# Mutating a nanobody against a tail assembly chaperone

The target is a tail assembly chaperone E/41/14-like protein from Microbacteriaceae. Its binding site spans helices and loops, mixing hydrophobic and charged side chains.

Target sequence: MATVDITPSPRRKPLKVNYGDEQFLLSTRVPLELINAQDSIPRPKVMAGSQKDAYQQQVGIAVIAAFVENVIPEDFRAVLDLNDVAQVFEAWSEASGWGKSPSSDRSGGATKLSSSSNYDEAD

Starting nanobody: EVKLVESGGGLVQPGGSLRLSCAASGSTSSVQSEGWYRQTPGKQRDLVADIFSDGIINYGDSVKGRFTISRDNTKNTVYLQMNSLKPEDTAVYYCYGFYFFPKSYWGQGTQVTVSS

Predicted complex (target, then binder):
Amino acid sequence: MATVDITPSPRRKPLKVNYGDEQFLLSTRVPLELINAQDSIPRPKVMAGSQKDAYQQQVGIAVIAAFVENVIPEDFRAVLDLNDVAQVFEAWSEASGWGKSPSSDRSGGATKLSSSSNYDEAD
Amino acid sequence: EVKLVESGGGLVQPGGSLRLSCAASGSTSSVQSEGWYRQTPGKQRDLVADIFSDGIINYGDSVKGRFTISRDNTKNTVYLQMNSLKPEDTAVYYCYGFYFFPKSYWGQGTQVTVSS
């Protein structure tokens, strides 16, 4: 019988969203579905011109759809206007560290810095 | 919302080097890609280089092997190291970002002139 001991990584604090008179909590854990959505769009052979434009638009749509489905709670989704999704995503991306993957620093290798984050206990 | 400010342009001799900087104010966590385009009068902007949020880098064919794009996440700054500069590299260089909500953001541009 094989056994492994794993110390869980610290969790980021949930994001509190005030939406009109209502308040919602979003998990700041990056769901695998977002990563899969980004990777589901094939990169074109030529990353320029209209092929690049189409690729970037498709990636954006896929990632935003996955965000709404997997991060936005059902009760928030029921009242969230599509015009407001971008602002929620921007705030969530900052709180979760989503858009700052370890591979985004290409000069000396990827490094992710989370100097402003306080980690929270799991609920 | 992100504001982009370029610096580092100027006049340089052929074979010389320049380093461009693009400082971003505000959060870039929702940005899909960041990079540089360049434009000469009367022509469309051409991709010089960009770096995607997943770390993939693309270069325009005319600059491969001579230019290097990099990003400093602690300063929210993207750099373009330009080596072995040629007169045909003369252009206005624009920093840009592209959000996952598909919207482009552009800097005001910095002039690079390669002339003897």
């Amino acid at each position: 019988m094989a056994t492994v001991d794993i110390t869980p990584s610290p969790r980021r604090k949930p994001l509190k969203v005030n939406y009109g008179d209502e308040q919602f909590l979003l998990s700041t854990r990056v769901p695998l579905e977002l990563i899969n959505a980004q990777d589901s769009i094939p990169r074109p052979k030529v990353m320029a011109g209209s092929q690049k434009d189409a690729y970037q638009q498709q990636v954006g749509i896929a990632v935003i759809a996955a965000f709404v489905e997997n991060v936005i709670p059902e009760d928030f989704r029921a009242v969230l206007d599509l015009n407001d999704v971008a602002q929620v995503f921007e705030a969530w991306s900052e709180a979760s560290g989503w858009g700052k993957s370890p591979s985004s620093d290409r000069s000396g290798g990827a490094t992710k810095l989370s100097s402003s984050s306080n980690y929270d206990e799991a609920d | 919302e992100v504001k982009l400010v370029e610096s580092g342009g100027g006049l340089v001799q052929p074979g010389g080097s320049l380093r461009l900087s693009c400082a971003a104010s505000g959060s870039t966590s929702s940005v899909q890609s960041e990079g540089w385009y360049r434009q000469t009068p009367g022509k469309q902007r051409d991709l010089v280089a960009d770096i995607f949020s997943d770390g993939i880098i693309n270069y325009g064919d005319s600059v491969k092997g001579r230019f290097t794009i990099s990003r400093d996440n602690t300063k929210n700054t993207v750099y373009l190291q330009m080596n072995s500069l040629k007169p045909e590299d003369t252009a206005v260089y624009y920093c840009y970002g592209f959000y996952f909500f598909p919207k482009s953001y552009w800097g005001q541009g910095t002039q690079v002139t390669v002339s003897s």

All contacts and outcomes here are computed from predicted structures of the interface, not measured. Numbering runs sequentially along each chain, without an antibody scheme, and residues are the nanobody's unless called the target's. CDR1, CDR2 and CDR3 are its binding loops. Each variant is compared with its parent, the best design so far.

## Ser29His + Ser33Tyr

Is this variant worth pursuing for binding? No, it is predicted to bind far worse. In the parent's CDR1, Ser29 rests against target Ser93 and Ser33 hydrogen-bonds to target Gln56. The variant cannot be placed reliably, so crowding by the larger rings is only a guess.

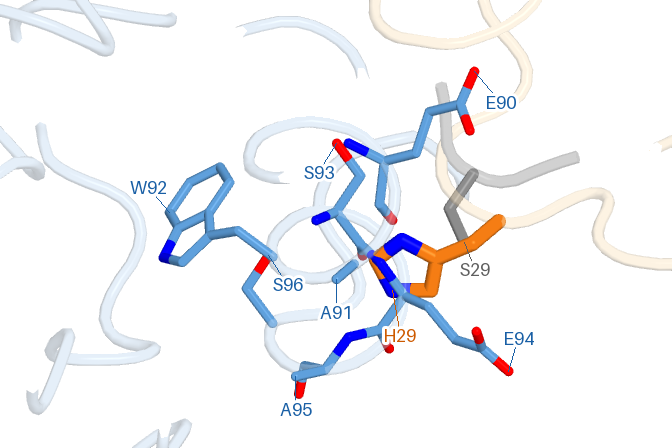
Ser29His laid onto the parent's pose, with the old side chain gray, the new one orange, and target residues including Ser93 and Glu94 blue. Throughout, dashed lines are the polar contacts of just the one model drawn; some don't hold up in repeat predictions, and the text doesn't count them.

## Ser29Phe + Ile56Phe

Does this variant lose predicted affinity? No, it gains a great deal and becomes the parent. Phe29 reaches beyond target Ser93 to the target's Glu94, Gly97 and Lys100. In CDR2, Phe56 keeps isoleucine's contact with target Arg43 and adds target Met47, whose backbone now hydrogen-bonds to Asn58 in a shifted pose. Both rings plausibly bury more surface.

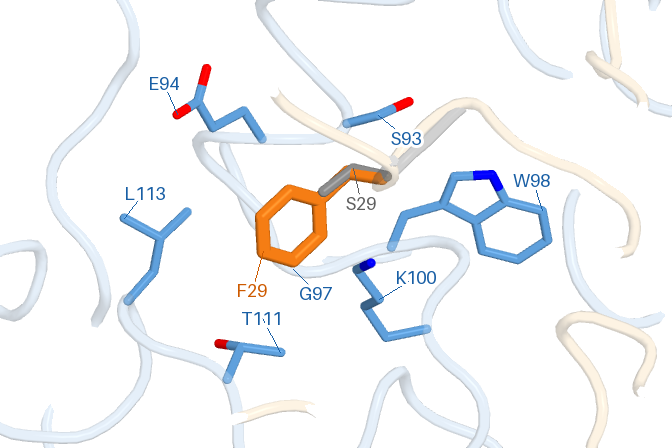
Ser29Phe beside target Ser93, Glu94, Gly97 and Lys100.

## Glu34Ile + Phe101Thr

Do these mutations leave modelled affinity intact? Yes, it is about the same, and the parent stays. Neither side chain at 34 touches the target steadily. In CDR3, Phe101 covers target Ile64, Val85 and Ala86, while threonine keeps only the last. Phe29 also loses packing, which new contacts from Thr28, Phe52 and Asn73 may offset.

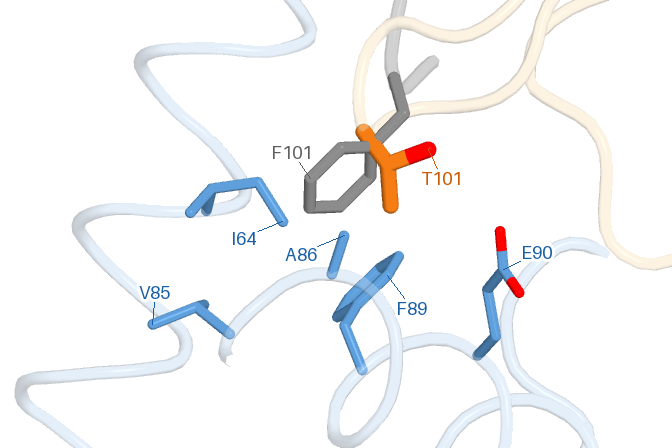
Phe101Thr beside target Ile64, Val85 and Ala86.

## Phe100Leu + Pro102Phe

Is this variant worth synthesizing for tighter binding? No, it is expected to bind far worse. Leucine retains Phe100's contacts with target Val63 and Phe89 and adds target Gly60, but loses the target's Gln38, Val59 and Trp98. Phe102 leans on target Gln57, which proline only grazes. That probably cannot repay underfilling a largely hydrophobic pocket.

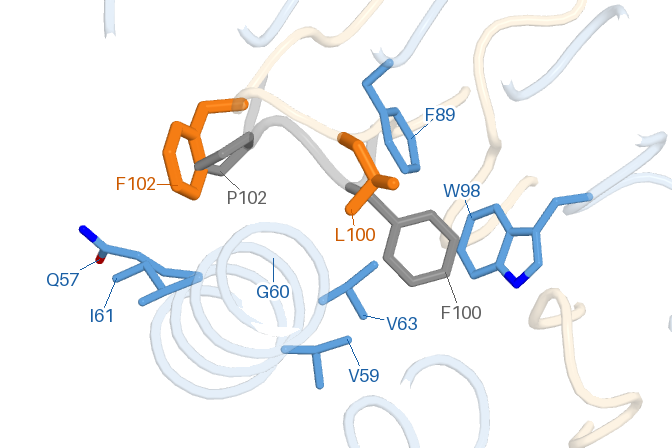
Phe100Leu + Pro102Phe among target Gln57, Val59, Val63, Phe89 and Trp98.

## Phe29Tyr + Phe101Ile

Is this variant predicted to bind more strongly than the parent? No, more weakly. Of Phe29's partners, tyrosine keeps only target Lys100, perhaps because its hydroxyl fits poorly. Ile101 stays on the same hydrophobic patch, exchanging target Val85 for target Phe89.

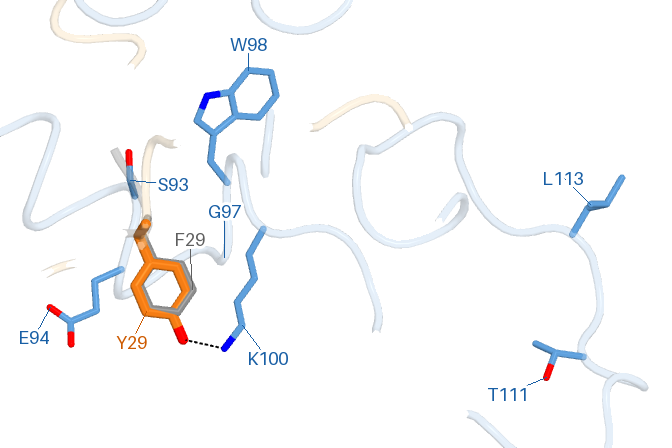
Phe29Tyr beside target Ser93, Glu94 and Lys100.

## Phe29Thr + Asn58Glu

Is predicted binding stronger, weaker or unchanged with this pair? Weaker. Thr29 hydrogen-bonds to the backbone of target Ser93 and Glu94 but lacks the ring's reach to target Lys100. Glu58 still touches target Met47 but loses the backbone bond, possibly because a carboxylate lacks asparagine's hydrogen-bond donor.

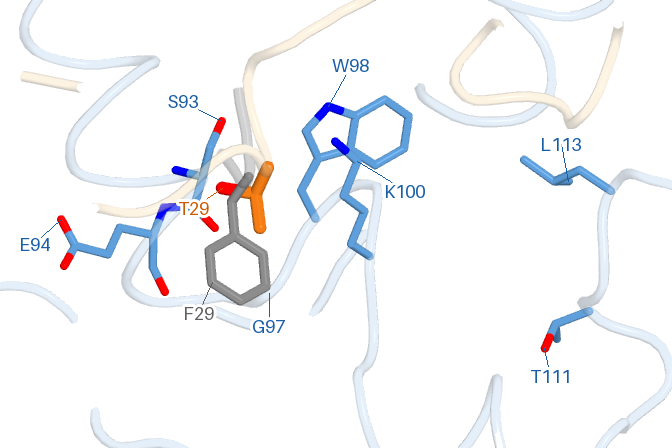
Phe29Thr beside target Ser93, Glu94, Gly97 and Trp98.

## Gln32Asn + Phe56Glu

Does this variant merit pursuing? No, its computed binding is far worse, and no trustworthy pose emerges. In the parent, Gln32 hydrogen-bonds to target Gln56, and Phe56 lies against target Arg43 and Met47. Asparagine may fall short, and glutamate may suit the methionine poorly despite the nearby positive charge.

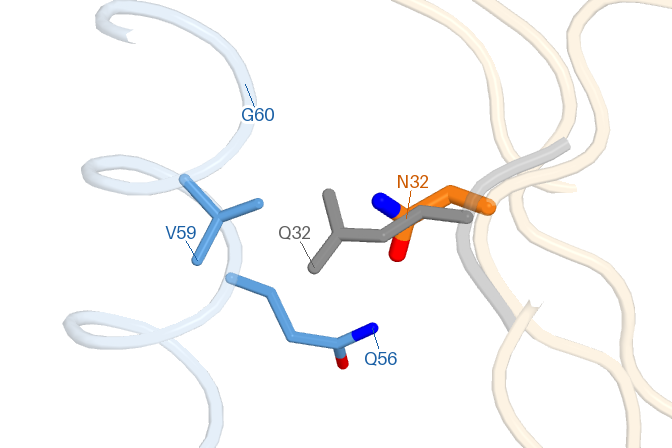
Gln32Asn laid onto the parent's pose, near target Gln56 and Val59.

## Ser33Gln + Gly55Ala

Do these mutations cost predicted affinity? Yes, a great deal. The parent's Ser33 bonds to target Gln56, while Gly55 has no steady contact. Position 33 may need a small residue, or CDR2 may need glycine's flexibility, but without a reliable pose the cause stays open.

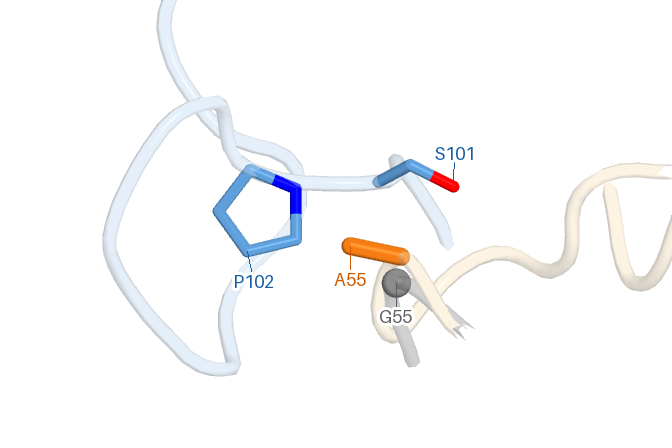
Gly55Ala laid onto the parent's pose, near target Ser101 and Pro102.

## Asn58Thr + Phe101Pro

Does modelled affinity survive this pair? No, it drops sharply. Thr58 touches target Met47 without asparagine's backbone bond. Pro101 keeps target Ala86 but trades the target's Ile64 and Val85 for its Glu90. Proline also restricts the backbone, which may contribute to the shifted pose.

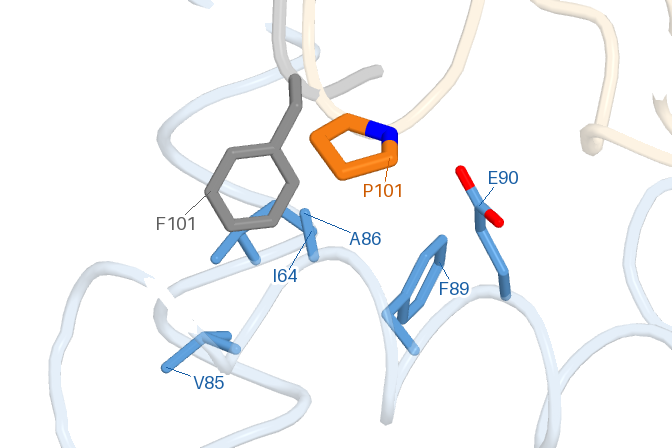
Phe101Pro beside target Ile64, Ala86 and Glu90.

## Thr28Asn + Ile51Gln

Would this variant be worth making for a tighter grip? No, it is predicted to bind much worse. Thr28's hydrogen bond to target Lys100 disappears, and asparagine merely brushes target Glu90. Gln51 gains a contact with target Ser101, but Ile51, which has no steady target partner, may be needed to support the nanobody's core.

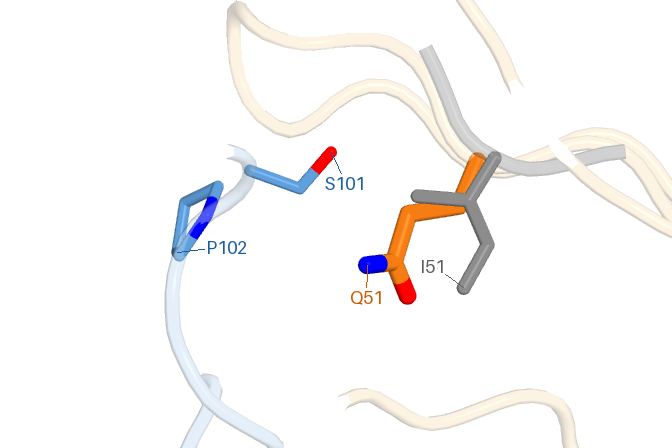
Ile51Gln beside target Ser101 and Pro102.

## Thr28Asp + Ser53Asn

Does this variant outdo the parent in predicted binding? No, it is weaker. Despite its negative charge, Asp28 loses threonine's hold on target Lys100. Asn53 preserves serine's hydrogen bond to target Gln38 but gives up contact with target Gly99 and a backbone bond to target Ser101, suggesting a looser fit along that loop.

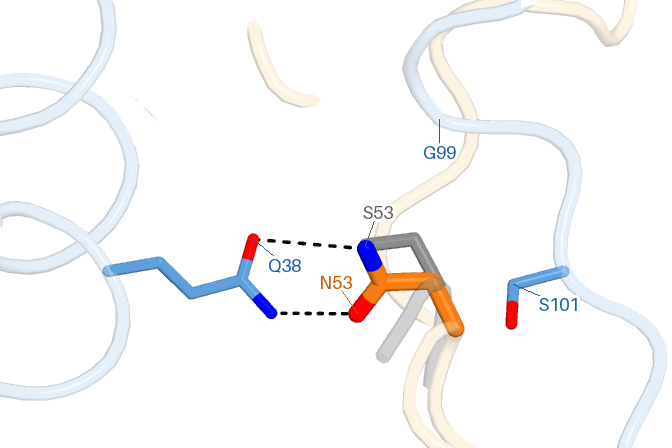
Ser53Asn beside target Gln38, Gly99 and Ser101.

## Phe29Tyr + Asp50Thr

Where does this variant's predicted binding fall: stronger, weaker or unchanged? Far weaker, with no dependable pose. The mutations alter the ring lying along target Ser93 and Glu94 and remove the charge behind Asp50's salt bridge to target Lys52. Either could contribute.

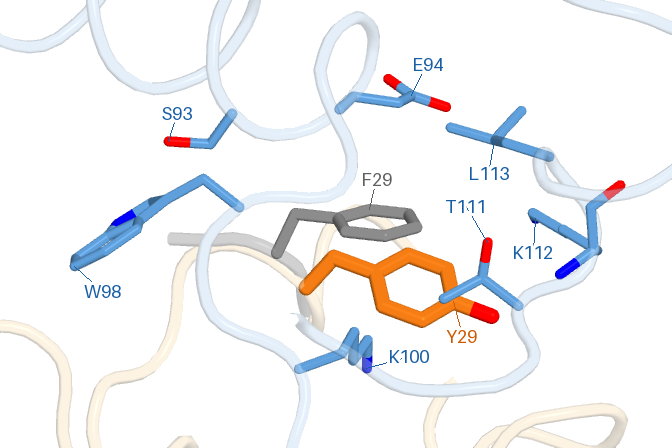
Phe29Tyr laid onto the parent's pose, near target Ser93, Glu94 and Lys100.

## Thr28Ile + Phe98Tyr

Is this pair worth following up? No, modelled binding is worse. Isoleucine lacks threonine's hydroxyl, and the hydrogen bond to target Lys100 goes, a plausible cost. Tyr98 sits against target Gln56 as phenylalanine does, while the pose moves and Phe56 leaves target Met47.

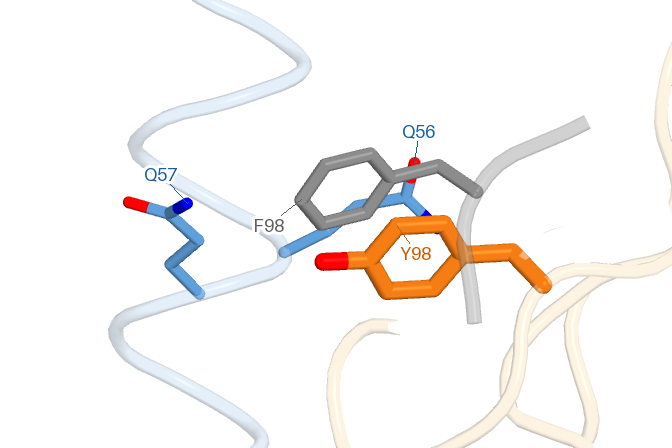
Phe98Tyr beside target Gln56 and Gln57.

## Ser30Lys + Asn58Met

Does this variant give up computed affinity? Yes, the loss is large. Ser30 nestles against target Phe89 and Glu90, whereas lysine, perhaps too long for that spot, lies by target Trp98 and Gly99. Met58 adds contact with target Lys52 but forfeits the backbone bond to target Met47.

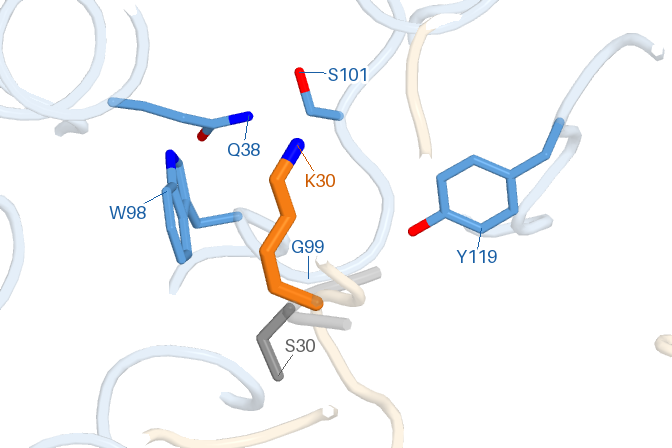
Ser30Lys near target Trp98 and Gly99, with the parent laid onto the new pose.

## Tyr99Lys + Phe101Thr

Is predicted affinity unchanged by these mutations? No, it increases, and this variant becomes the parent. Tyr99 has no steady partner, but Lys99 forms a salt bridge with target Glu90. Thr101 trades target Ile64 and Val85 for target Phe89 and Glu90, and the CDR1 backbone gains hydrogen bonds to target Trp98 and Gly99. The earlier neutral pair containing Phe101Thr suggests that the salt bridge matters, though no variant isolates it.

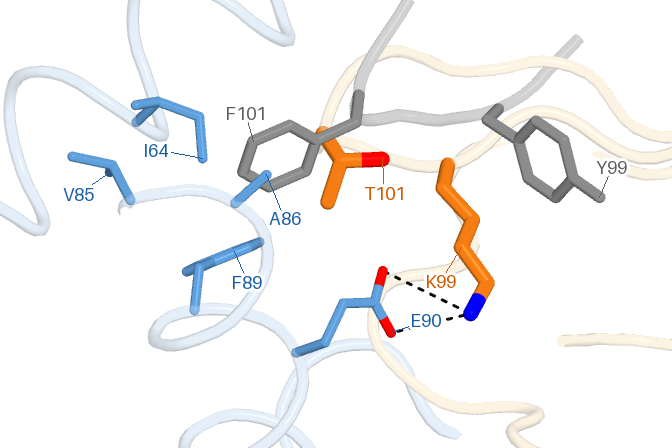
Tyr99Lys + Phe101Thr beside target Ala86, Phe89 and Glu90.

## Phe56Val + Phe98Tyr

Should you synthesize this variant for tighter binding? No, it is expected to bind worse. Valine keeps target Arg43 but misses target Met47, and Asn58's backbone bond goes too. Tyr98 again preserves contact with target Gln56. Both Tyr98 variants lose packing between position 56 and target Met47, so valine's shorter reach may not be the whole cause.

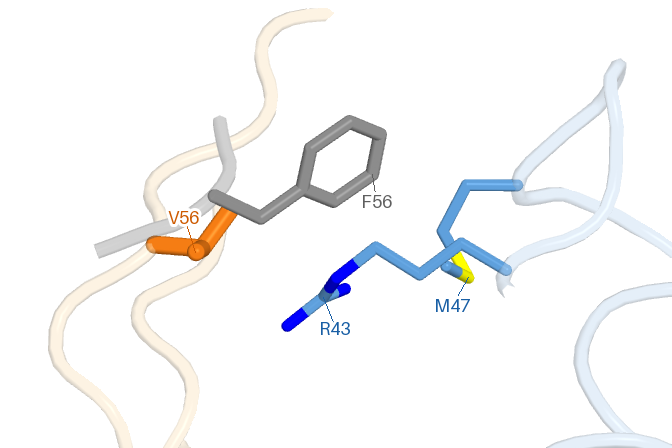
Phe56Val beside target Arg43 and Met47.

## Gln32Ile + Pro102Asn

Is this a stronger predicted binder than the parent? Yes, and it is carried forward. Ile32 gives up glutamine's hydrogen bonds but still lies against target Gln56 and Val59, while Asn102 only skims proline's partner, target Gln57. These contacts do not readily explain the gain. The shifted pose may help, as framework Arg71 gains a backbone bond to target Ser104, though it also nears the like-charged target Lys100.

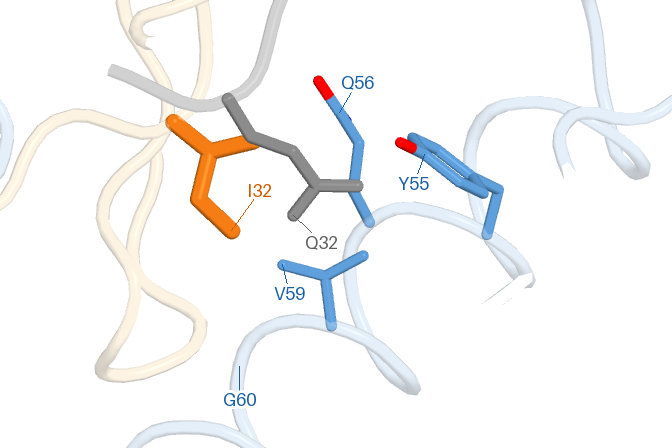
Gln32Ile beside target Tyr55, Gln56 and Val59.

## Asp50Phe + Asn58Asp

Does this pair strengthen, weaken or preserve modelled binding? It weakens it. Phe50 touches target Met47 and Lys52 but cannot form aspartate's salt bridge. Asp58 loses the backbone bond to target Met47 and hardly reaches it. The added packing apparently fails to replace these polar links.

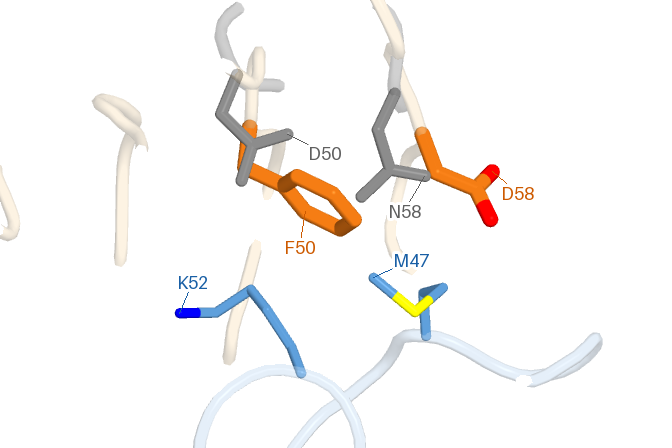
Asp50Phe + Asn58Asp beside target Met47 and Lys52.

## What this target wants

The best design carries Ser29Phe + Gln32Ile + Ile56Phe + Tyr99Lys + Phe101Thr + Pro102Asn. It is predicted to bind far better than the start, with a confidently modelled interface.

Final sequence: EVKLVESGGGLVQPGGSLRLSCAASGSTFSVISEGWYRQTPGKQRDLVADIFSDGFINYGDSVKGRFTISRDNTKNTVYLQMNSLKPEDTAVYYCYGFKFTNKSYWGQGTQVTVSS

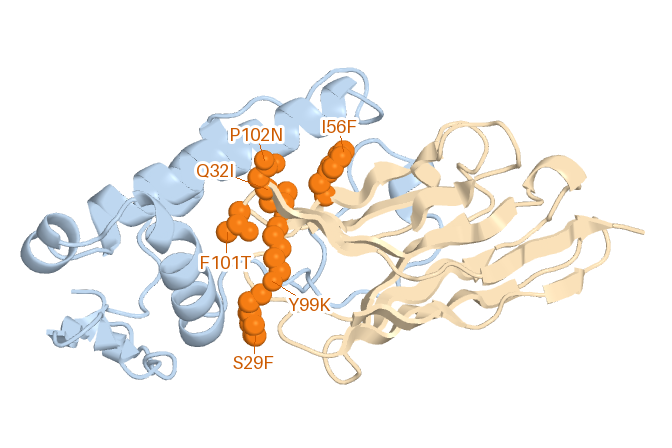
The final complex, with the target pale blue, the nanobody pale orange and its mutated side chains as orange spheres.

Because mutations come in pairs, preferences at single positions are inferences. The predictions favor phenylalanine at 29, along target Ser93, Glu94, Gly97 and Lys100; at 56, across target Arg43 and Met47; and at 100, among target Val59, Val63, Phe89 and Trp98.

Around those rings they favor matched charges, with Asp50 facing target Lys52 and Lys99 facing target Glu90. They also favor compact hydrogen-bonding residues: Thr28, Ser30, Ser33 and Asn58, meeting the target's Lys100, Glu90, Gln56 and Met47 backbone, respectively. Position 32 accepts a hydrophobic isoleucine, and 101 a small, polar threonine.

The predictions argue against shrinking the three rings, putting tyrosine at 29 or 98, enlarging the serines at 30, 33 or 53, and giving up the polar links at 28, 50 or 58.